# Reading a minibinder interface, mutation by mutation

The target is a nitroreductase family deazaflavin-dependent oxidoreductase from Gammaproteobacteria.

Target sequence: MDWRTLNPRVIAEFRQNAGKVSGFEGLPLILLQTKGARSGSRFDVPLIPVLEDARIFLFGTNAGSRKQPIWALNVLAHPRIVVEYEARIFEAIIEPLSYVDADVRLAQRAQDSEQLQQYLVNAAPRKVPVFEVCEIK

Starting binder, 75 residues: QEFSEEEEDVLEEVIERLEQDFELYLQANGKISKKTFKKIIREFSKKYAKEKGFDEKTFLEAIRNYFRDFYPNLD

Backbone model:
Amino acid sequence: MDWRTLNPRVIAEFRQNAGKVSGFEGLPLILLQTKGARSGSRFDVPLIPVLEDARIFLFGTNAGSRKQPIWALNVLAHPRIVVEYEARIFEAIIEPLSYVDADVRLAQRAQDSEQLQQYLVNAAPRKVPVFEVCEIK
Amino acid sequence: QEFSEEEEDVLEEVIERLEQDFELYLQANGKISKKTFKKIIREFSKKYAKEKGFDEKTFLEAIRNYFRDFYPNLD
């Protein structure tokens, strides 16, 4: 998979195929229409969410970077956004969890994910944020 | 070394896109070699600097410094 063209291809396929993308079979995808914290410019961000029952969570692991992901900073500044998930397009509030609740969810998921374990080790001592996608009805 | 407000906004946008692609790639594939990562950063930076009309060398150095400072385990 050539990641130089990955994001534009993922977004196009996502929108054409109700959230399904070649190379991501069996993986959920979500598309956030974020707004830049300073600029207000639109940034369409594909992410692999964490699904728990009917709830949708976003982990700000940023591949283990010591820096918060830019999309996380943007949703903190502008939490009411348009979200695309499967065939649905809806408005949502992207709600941050407390760092205590975030740590609990991260630890639970890390039990079943060596990649997440490594990301948490690499990101330390940064607090990894967790958000819930809360649909506005 | 110093960027205007408009140039900083473009740099942030490009870095965000690179981070999103990198995180998504790693989630799907697990790994990337350091050599391949550095090559892709160079090619991507060159493409966007040309597209936006910025000095390629200055833009590439800003992006490389960002990834070195915040992704030390790739080095």
């Amino acid at each position: 998979m050539d990641w130089r063209t990955l994001n534009p291809r993922v977004i196009a396929e996502f929108r054409q195929n109700a959230g399904k993308v070649s190379g991501f079979e069996g993986l959920p995808l979500i598309l956030l229409q974020t707004k830049g914290a300073r600029s207000g410019s639109r940034f369409d961000v594909p992410l692999i969410p964490v699904l728990e029952d009917a709830r949708i969570f976003l982990f700000g692991t940023n591949a283990g970077s010591r820096k918060q992901p830019i999309w996380a900073l943007n949703v903190l500044a502008h939490p009411r956004i348009v979200v695309e998930y499967e065939a649905r397009i809806f408005e949502a509030i992207i709600e941050p969890l407390s760092y205590v609740d975030a740590d609990v969810r991260l630890a639970q998921r890390a039990q079943d994910s060596e990649q997440l374990q490594q990301y948490l080790v690499n990101a330390a001592p940064r607090k990894v944020p967790v958000f819930e996608v809360c649909e506005i009805k | 070394q110093e960027f205007s407000e408009e140039e900083e906004d473009v740099l942030e946008e490009v870095i965000e896109r690179l981070e999103q692609d990198f995180e998504l790639y790693l989630q799907a594939n697990g790994k990337i070699s350091k050599k391949t990562f550095k090559k892709i950063i160079r090619e991507f930076s060159k493409k966007y600097a040309k597209e936006k009309g910025f000095d390629e060398k200055t833009f590439l150095e800003a992006i490389r410094n960002y990834f070195r400072d915040f992704y030390p385990n790739l080095d």

The binder's first helix lies across target F43, V45 and I70 and reaches toward F24 and A63. Its second helix meets target W3 and R4, and its tail runs beside target S65 and K67. Every structure and binding verdict here comes from computation, with nothing measured.

Each candidate is built on the current lead, initially the starting binder, and compared with it. Mutated residues belong to the binder, and the partners they touch belong to the target.

## 1. E19R+F22Q

In helix 1, E19 grazes target N62 and I70, while F22 rests on A63. In your view, does E19R+F22Q make the binder stick better?

Result: No, predicted binding is worse. No reliable pose emerges, so new contacts cannot be read. Either the charge reversal or the lost aromatic ring could be responsible.

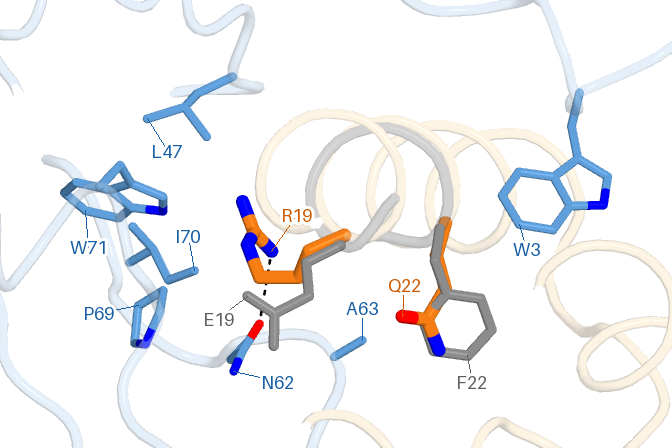
E19R+F22Q near target N62, A63 and I70, with old side chains gray, new ones orange and target residues blue. Dashes in these pictures mark polar contacts in a single prediction; some don't hold up in repeat predictions, and the text doesn't count them.

## 2. E16L

E16, in helix 1, lies against target F43 and I70. Would you expect E16L to help the binder engage?

Result: Yes, it is predicted to help greatly, and this candidate becomes the current lead. L16 keeps both partners and adds V45. Leucine probably suits this hydrophobic patch because it can be buried without the cost of stripping water from a charged group.

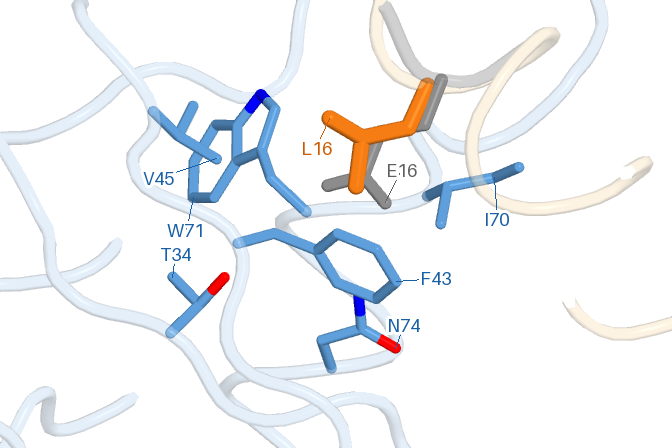
E16L beside target F43, V45 and I70.

## 3. Q20R+L26N

Along helix 1, Q20 touches target V45 and hydrogen-bonds to the P46 backbone, while L26 brushes A63, Q115 and Y119. Does Q20R+L26N improve or worsen binding?

Result: It worsens predicted binding. R20 keeps V45 but loses the hydrogen bond, and N26 remains in marginal contact. A charge may be unwelcome beside these nonpolar residues, though asparagine, a poor helix former, could also contribute.

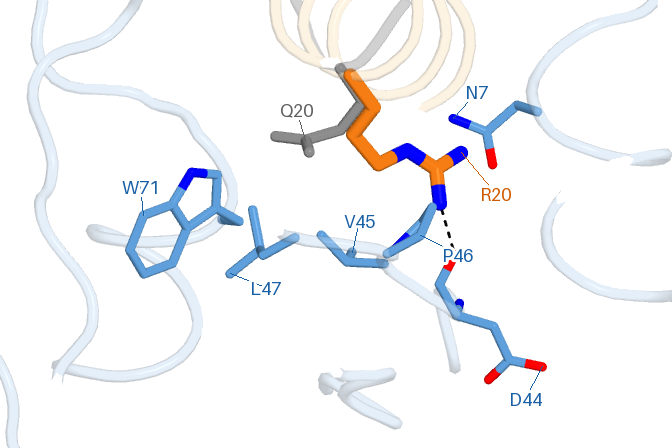
Q20R near target V45, P46 and L47.

## 4. P72I

P72, in the binder's tail, touches target N122. Weaker or stronger: the binder with P72I?

Result: Neither, by prediction, so the current lead stays. I72 leans on A63 instead, apparently trading one peripheral contact for another of similar worth.

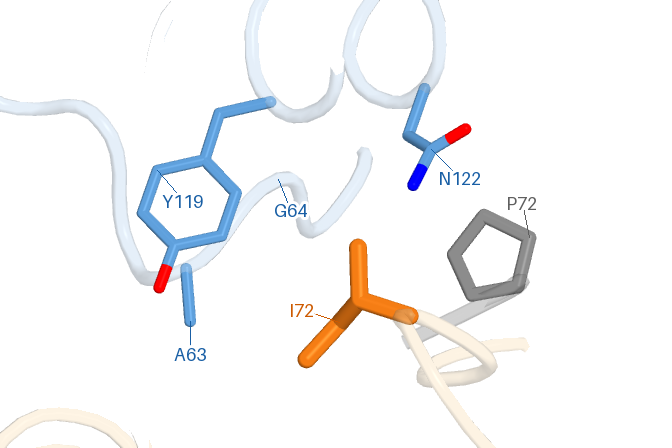
P72I near target A63 and N122.

## 5. E8D+K39M

E8 in helix 1 forms a salt bridge with target R38, and K39 in helix 2 skims W3. How would binding shift with E8D+K39M?

Result: Predicted binding holds steady, and neither mutation is kept. D8 meets R38 through a backbone hydrogen bond instead, and M39 settles against W3. The changes may be minor or may cancel.

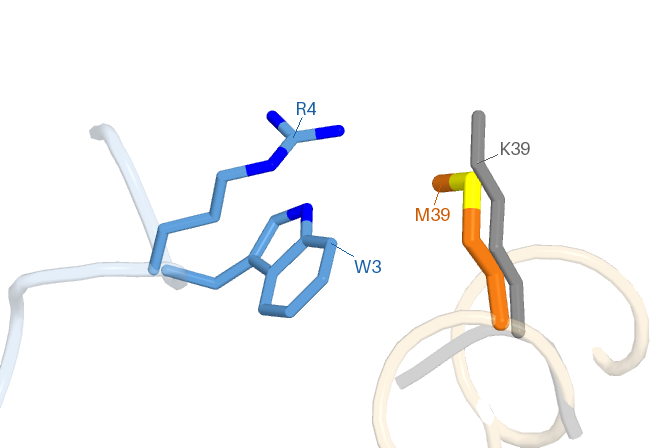
K39M beside target W3 and R4.

## 6. Y71M

The tail residue Y71 sits against target A63. Does Y71M give a better grip on the target?

Result: No, modelled binding stays roughly where it was. M71 finds no lasting partner, which suggests that the tyrosine contact contributes little.

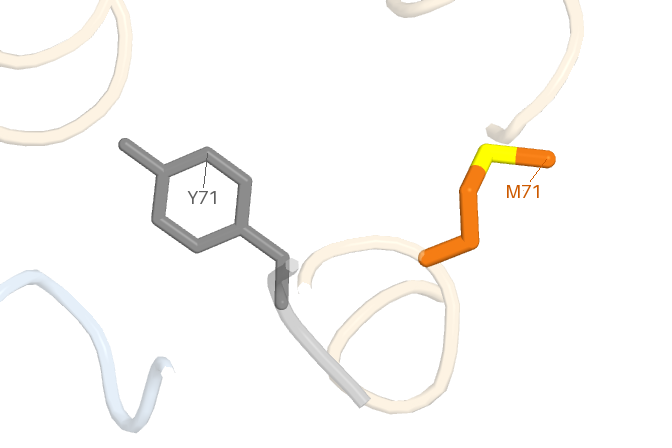
Y71M, with the old binder laid onto the new pose and no target residue close enough to draw.

## 7. E43D+F44H

In helix 2, E43 forms a salt bridge with target R4, and F44 contacts W3 and R4. Would you expect E43D+F44H to aid engagement?

Result: No, predicted engagement seems unaffected. Both new residues touch only W3, so the contacts with R4 look dispensable.

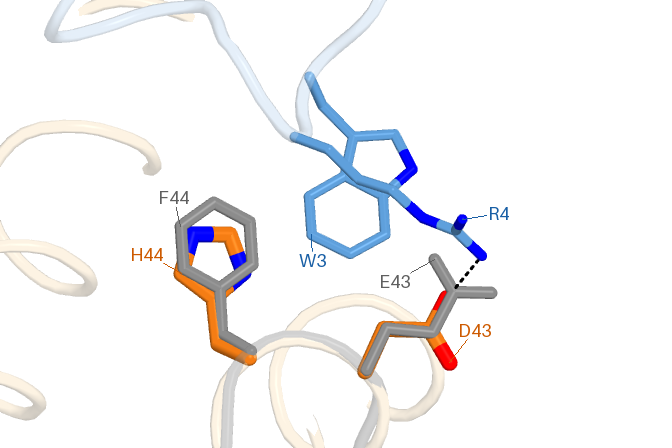
E43D+F44H beside target W3 and R4.

## 8. D21P+Y25V

In helix 1, D21 hydrogen-bonds to the backbone of target N7, and Y25 just reaches L6. Can you tell whether D21P+Y25V improves or worsens binding?

Result: It worsens binding in the prediction. P21 touches W3, L6 and N7 without the hydrogen bond, and V25 touches W3. Proline disrupts helices and valine favors them poorly, so strain in helix 1 may outweigh the added packing.

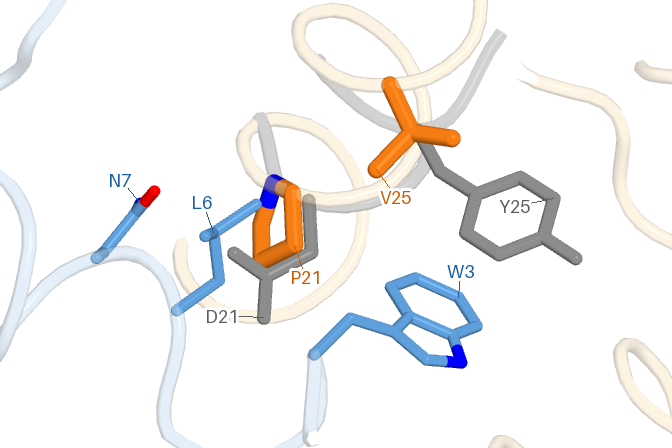
D21P+Y25V near target W3, L6 and N7.

## 9. D21Q

The current lead still has D21 bonded to the backbone of target N7. Weaker or stronger: the binder with D21Q?

Result: Neither, as computed. Q21 hydrogen-bonds to the W3 backbone and lies against W3 and L6. Aspartate is apparently replaceable here by a polar residue comfortable in a helix.

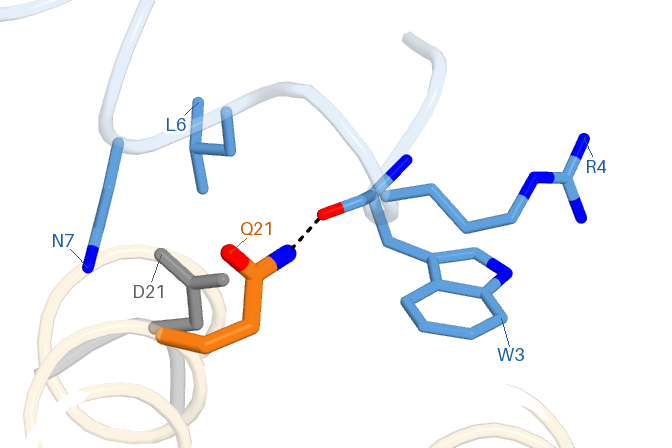
D21Q near target W3, L6 and N7.

## 10. R17K

R17, in helix 1, makes only glancing contact with target N7 and P8. How would R17K shift binding?

Result: No shift is predicted. K17 keeps the charge but has no consistent partner, and there was probably little contact to lose.

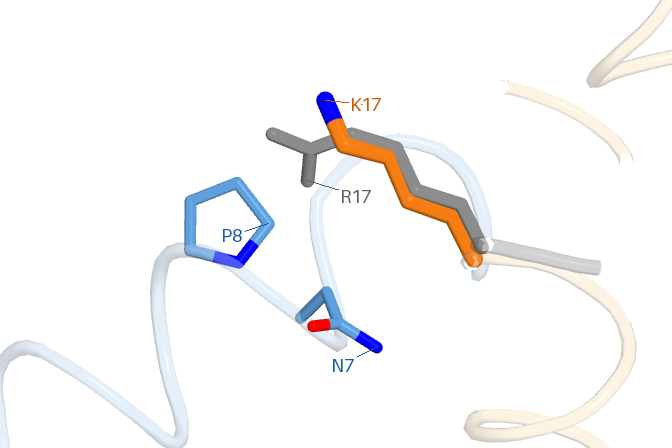
R17K near target N7 and P8.

## 11. E43R+F44A

Back in helix 2, E43 pairs with target R4, and F44 covers W3 and R4. What is your view: does E43R+F44A make the binder hold tighter?

Result: No, predicted binding is about the same, and the current lead still carries only E16L. R43 puts a positive charge against R4, and A44 loses steady contact. Such tolerance suggests that these two positions bear little of the load.

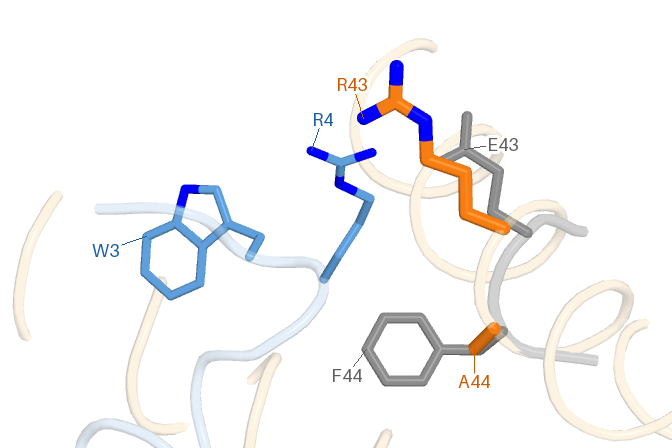
E43R+F44A beside target W3 and R4.

## 12. Q20F+K39E

Q20 contacts target V45 and the P46 backbone, while K39 hardly reaches W3. Would you expect Q20F+K39E to help engagement?

Result: Yes, it is predicted to help, and both mutations enter the current lead. F20 gives up the hydrogen bond and nestles among V10, F24, L29, P46 and L47. E39 lies against W3 and hydrogen-bonds to it. Elsewhere, binder D9 and E12 gain contact with target F43. Filling a hydrophobic pocket is a plausible explanation, but the two mutations cannot be credited separately.

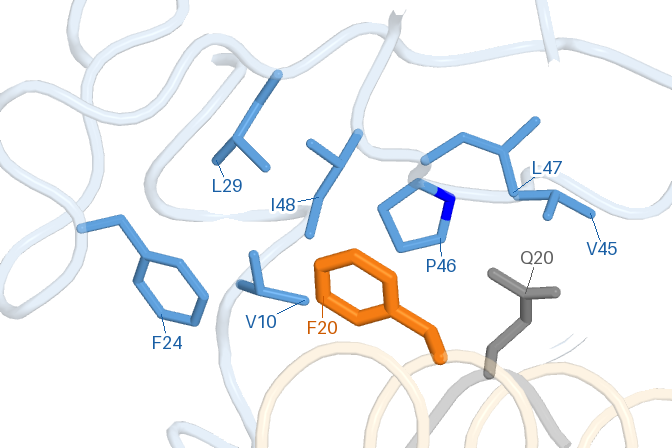
Q20F among target V10, F24, L29, P46 and L47.

## 13. F20Y+K47F

F20 now occupies the pocket around target V10, F24 and L47, and K47 in helix 2 touches P8. Does F20Y+K47F improve or worsen binding?

Result: It worsens predicted binding sharply. Y20 leaves most of the pocket residues, hydrogen-bonding to N7 and touching V45 and P46. F47 has no stable partner, and binder D9 and E12 lose target F43. The hydroxyl may draw the ring toward polar partners, although losing K47 could also matter.

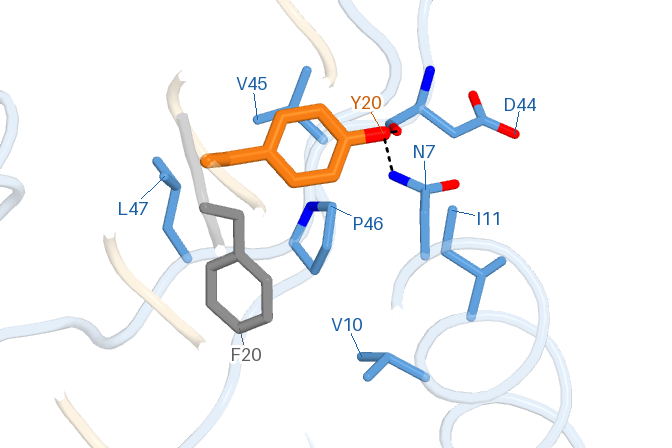
F20Y near target N7, V10, V45 and P46.

## 14. F20Y+K47H

Again, F20 starts in its hydrophobic pocket and K47 against target P8. Weaker or stronger: the binder with F20Y+K47H?

Result: Weaker, by prediction. Y20 again moves to N7, V45 and P46, also bonding to the D44 backbone, while H47 makes no lasting contact. The repeated displacement casts suspicion on tyrosine, but both candidates also remove K47, so neither isolates the cause.

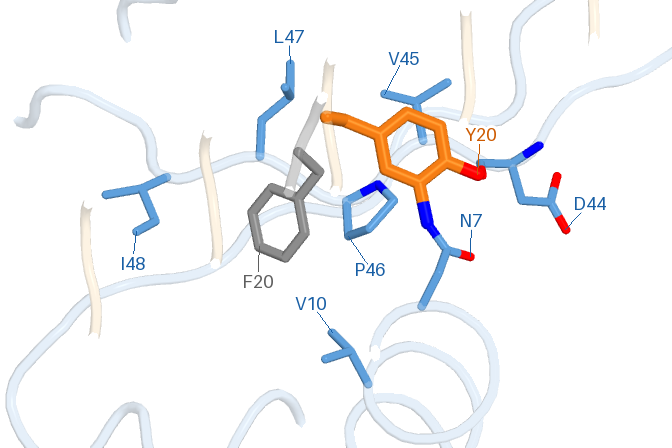
F20Y near target N7, D44, V45 and P46.

## 15. L26M+F44L

L26 in helix 1 contacts target A63 and Y119 and has a backbone hydrogen bond to Q115. F44 in helix 2 touches W3, L6 and P8. How would binding shift with L26M+F44L?

Result: It is predicted to strengthen, and both mutations join the current lead. M26 keeps the same contacts, while L44 retains only W3. Flexible methionine might fit more comfortably, but the contacts do not explain the gain or show which mutation supplies it.

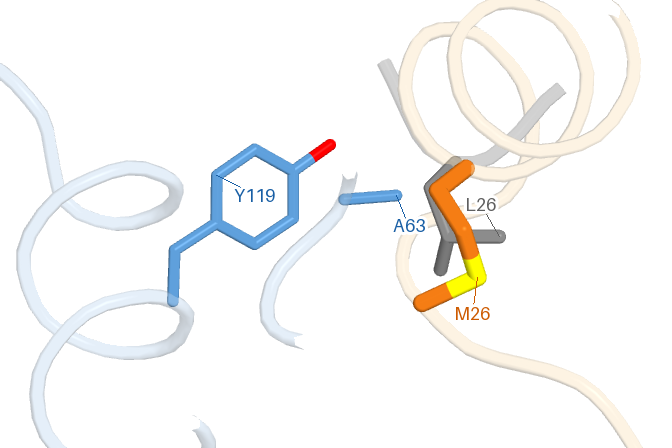
L26M beside target A63 and Y119.

## 16. I40W+E43Y

I40 and E43, in helix 2, both rest on target W3. Would you say I40W+E43Y makes the binder stick better?

Result: No, modelled binding is worse. Both rings touch W3, with W40 adding L6 and Y43 adding R4. However, binder E23 loses its hydrogen bond to target A63, and binder M26 loses target Y119. The extra bulk may nudge helix 1 out of place.

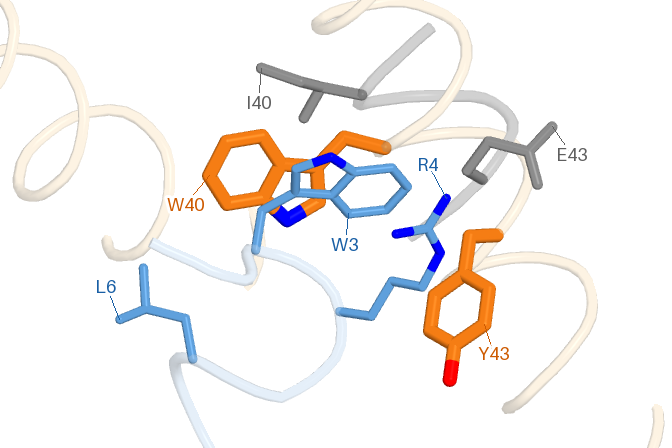
I40W+E43Y near target W3, R4 and L6.

## 17. D21V+E23Y

In helix 1, D21 now touches target L6, and E23 lies against A63, hydrogen-bonding to its backbone. Would you expect D21V+E23Y to help the binder engage?

Result: No, it is predicted to hinder engagement severely. The binder adopts a different pose, with V21 on F24 and Y23 bonded to the P46 backbone. Replacing two acidic residues with more hydrophobic ones may disturb how the helix seats, though their separate effects are unknown.

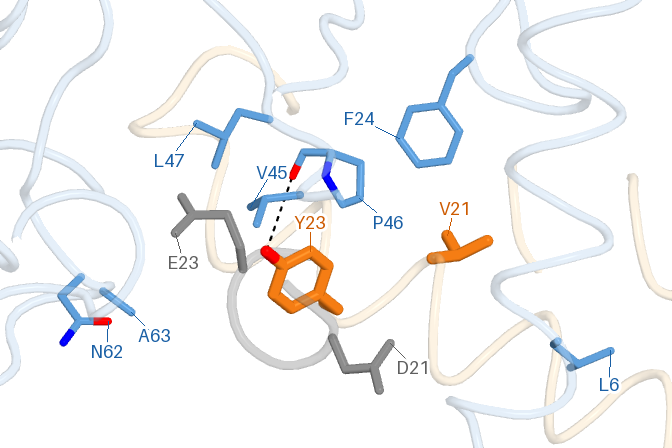
D21V+E23Y near target L6, F24, P46 and A63.

## What this target wants

The best design is candidate 15, carrying E16L+Q20F+L26M+K39E+F44L. Its modelled interface is confident, and its predicted binding is far better than the starting binder's.

Final sequence: QEFSEEEEDVLEEVILRLEFDFELYMQANGKISKKTFKEIIRELSKKYAKEKGFDEKTFLEAIRNYFRDFYPNLD

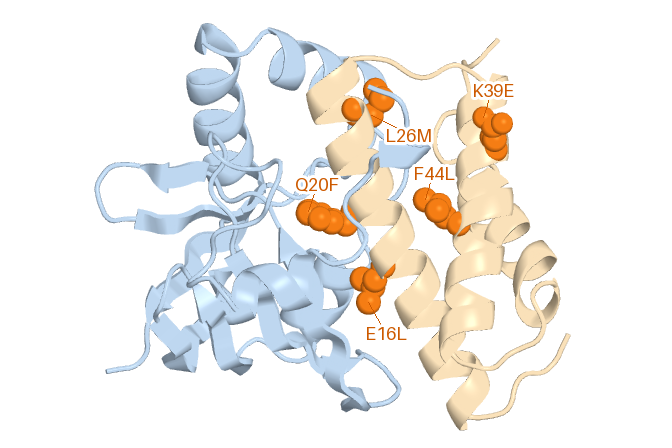
The final complex, with the target pale blue, the binder pale orange and side chains that differ from the start as orange spheres.

The predictions favor hydrophobic side chains in the middle of binder helix 1. The clearest case is leucine at 16, against target F43, V45, I70 and W71, the only gain traced to a single mutation. Phenylalanine at 20 appears to suit the pocket of target V10, F24, P46 and L47. Methionine at 26 beside target A63 and Y119, and glutamate at 39 beside target W3 and R4, are also favored, though each arrives with a second mutation.

Binder positions 17, 43, 44, 71 and 72 tolerate several kinds of change, and individual salt bridges to target R4 and R38 seem to count for little.

The predictions argue against arginine or tyrosine at binder position 20, proline within helix 1, and bulky rings at both 40 and 43. They also favor keeping binder F22 and E23 near target A63. All of these cautions come from paired mutations, so they apply most firmly to the combinations tried.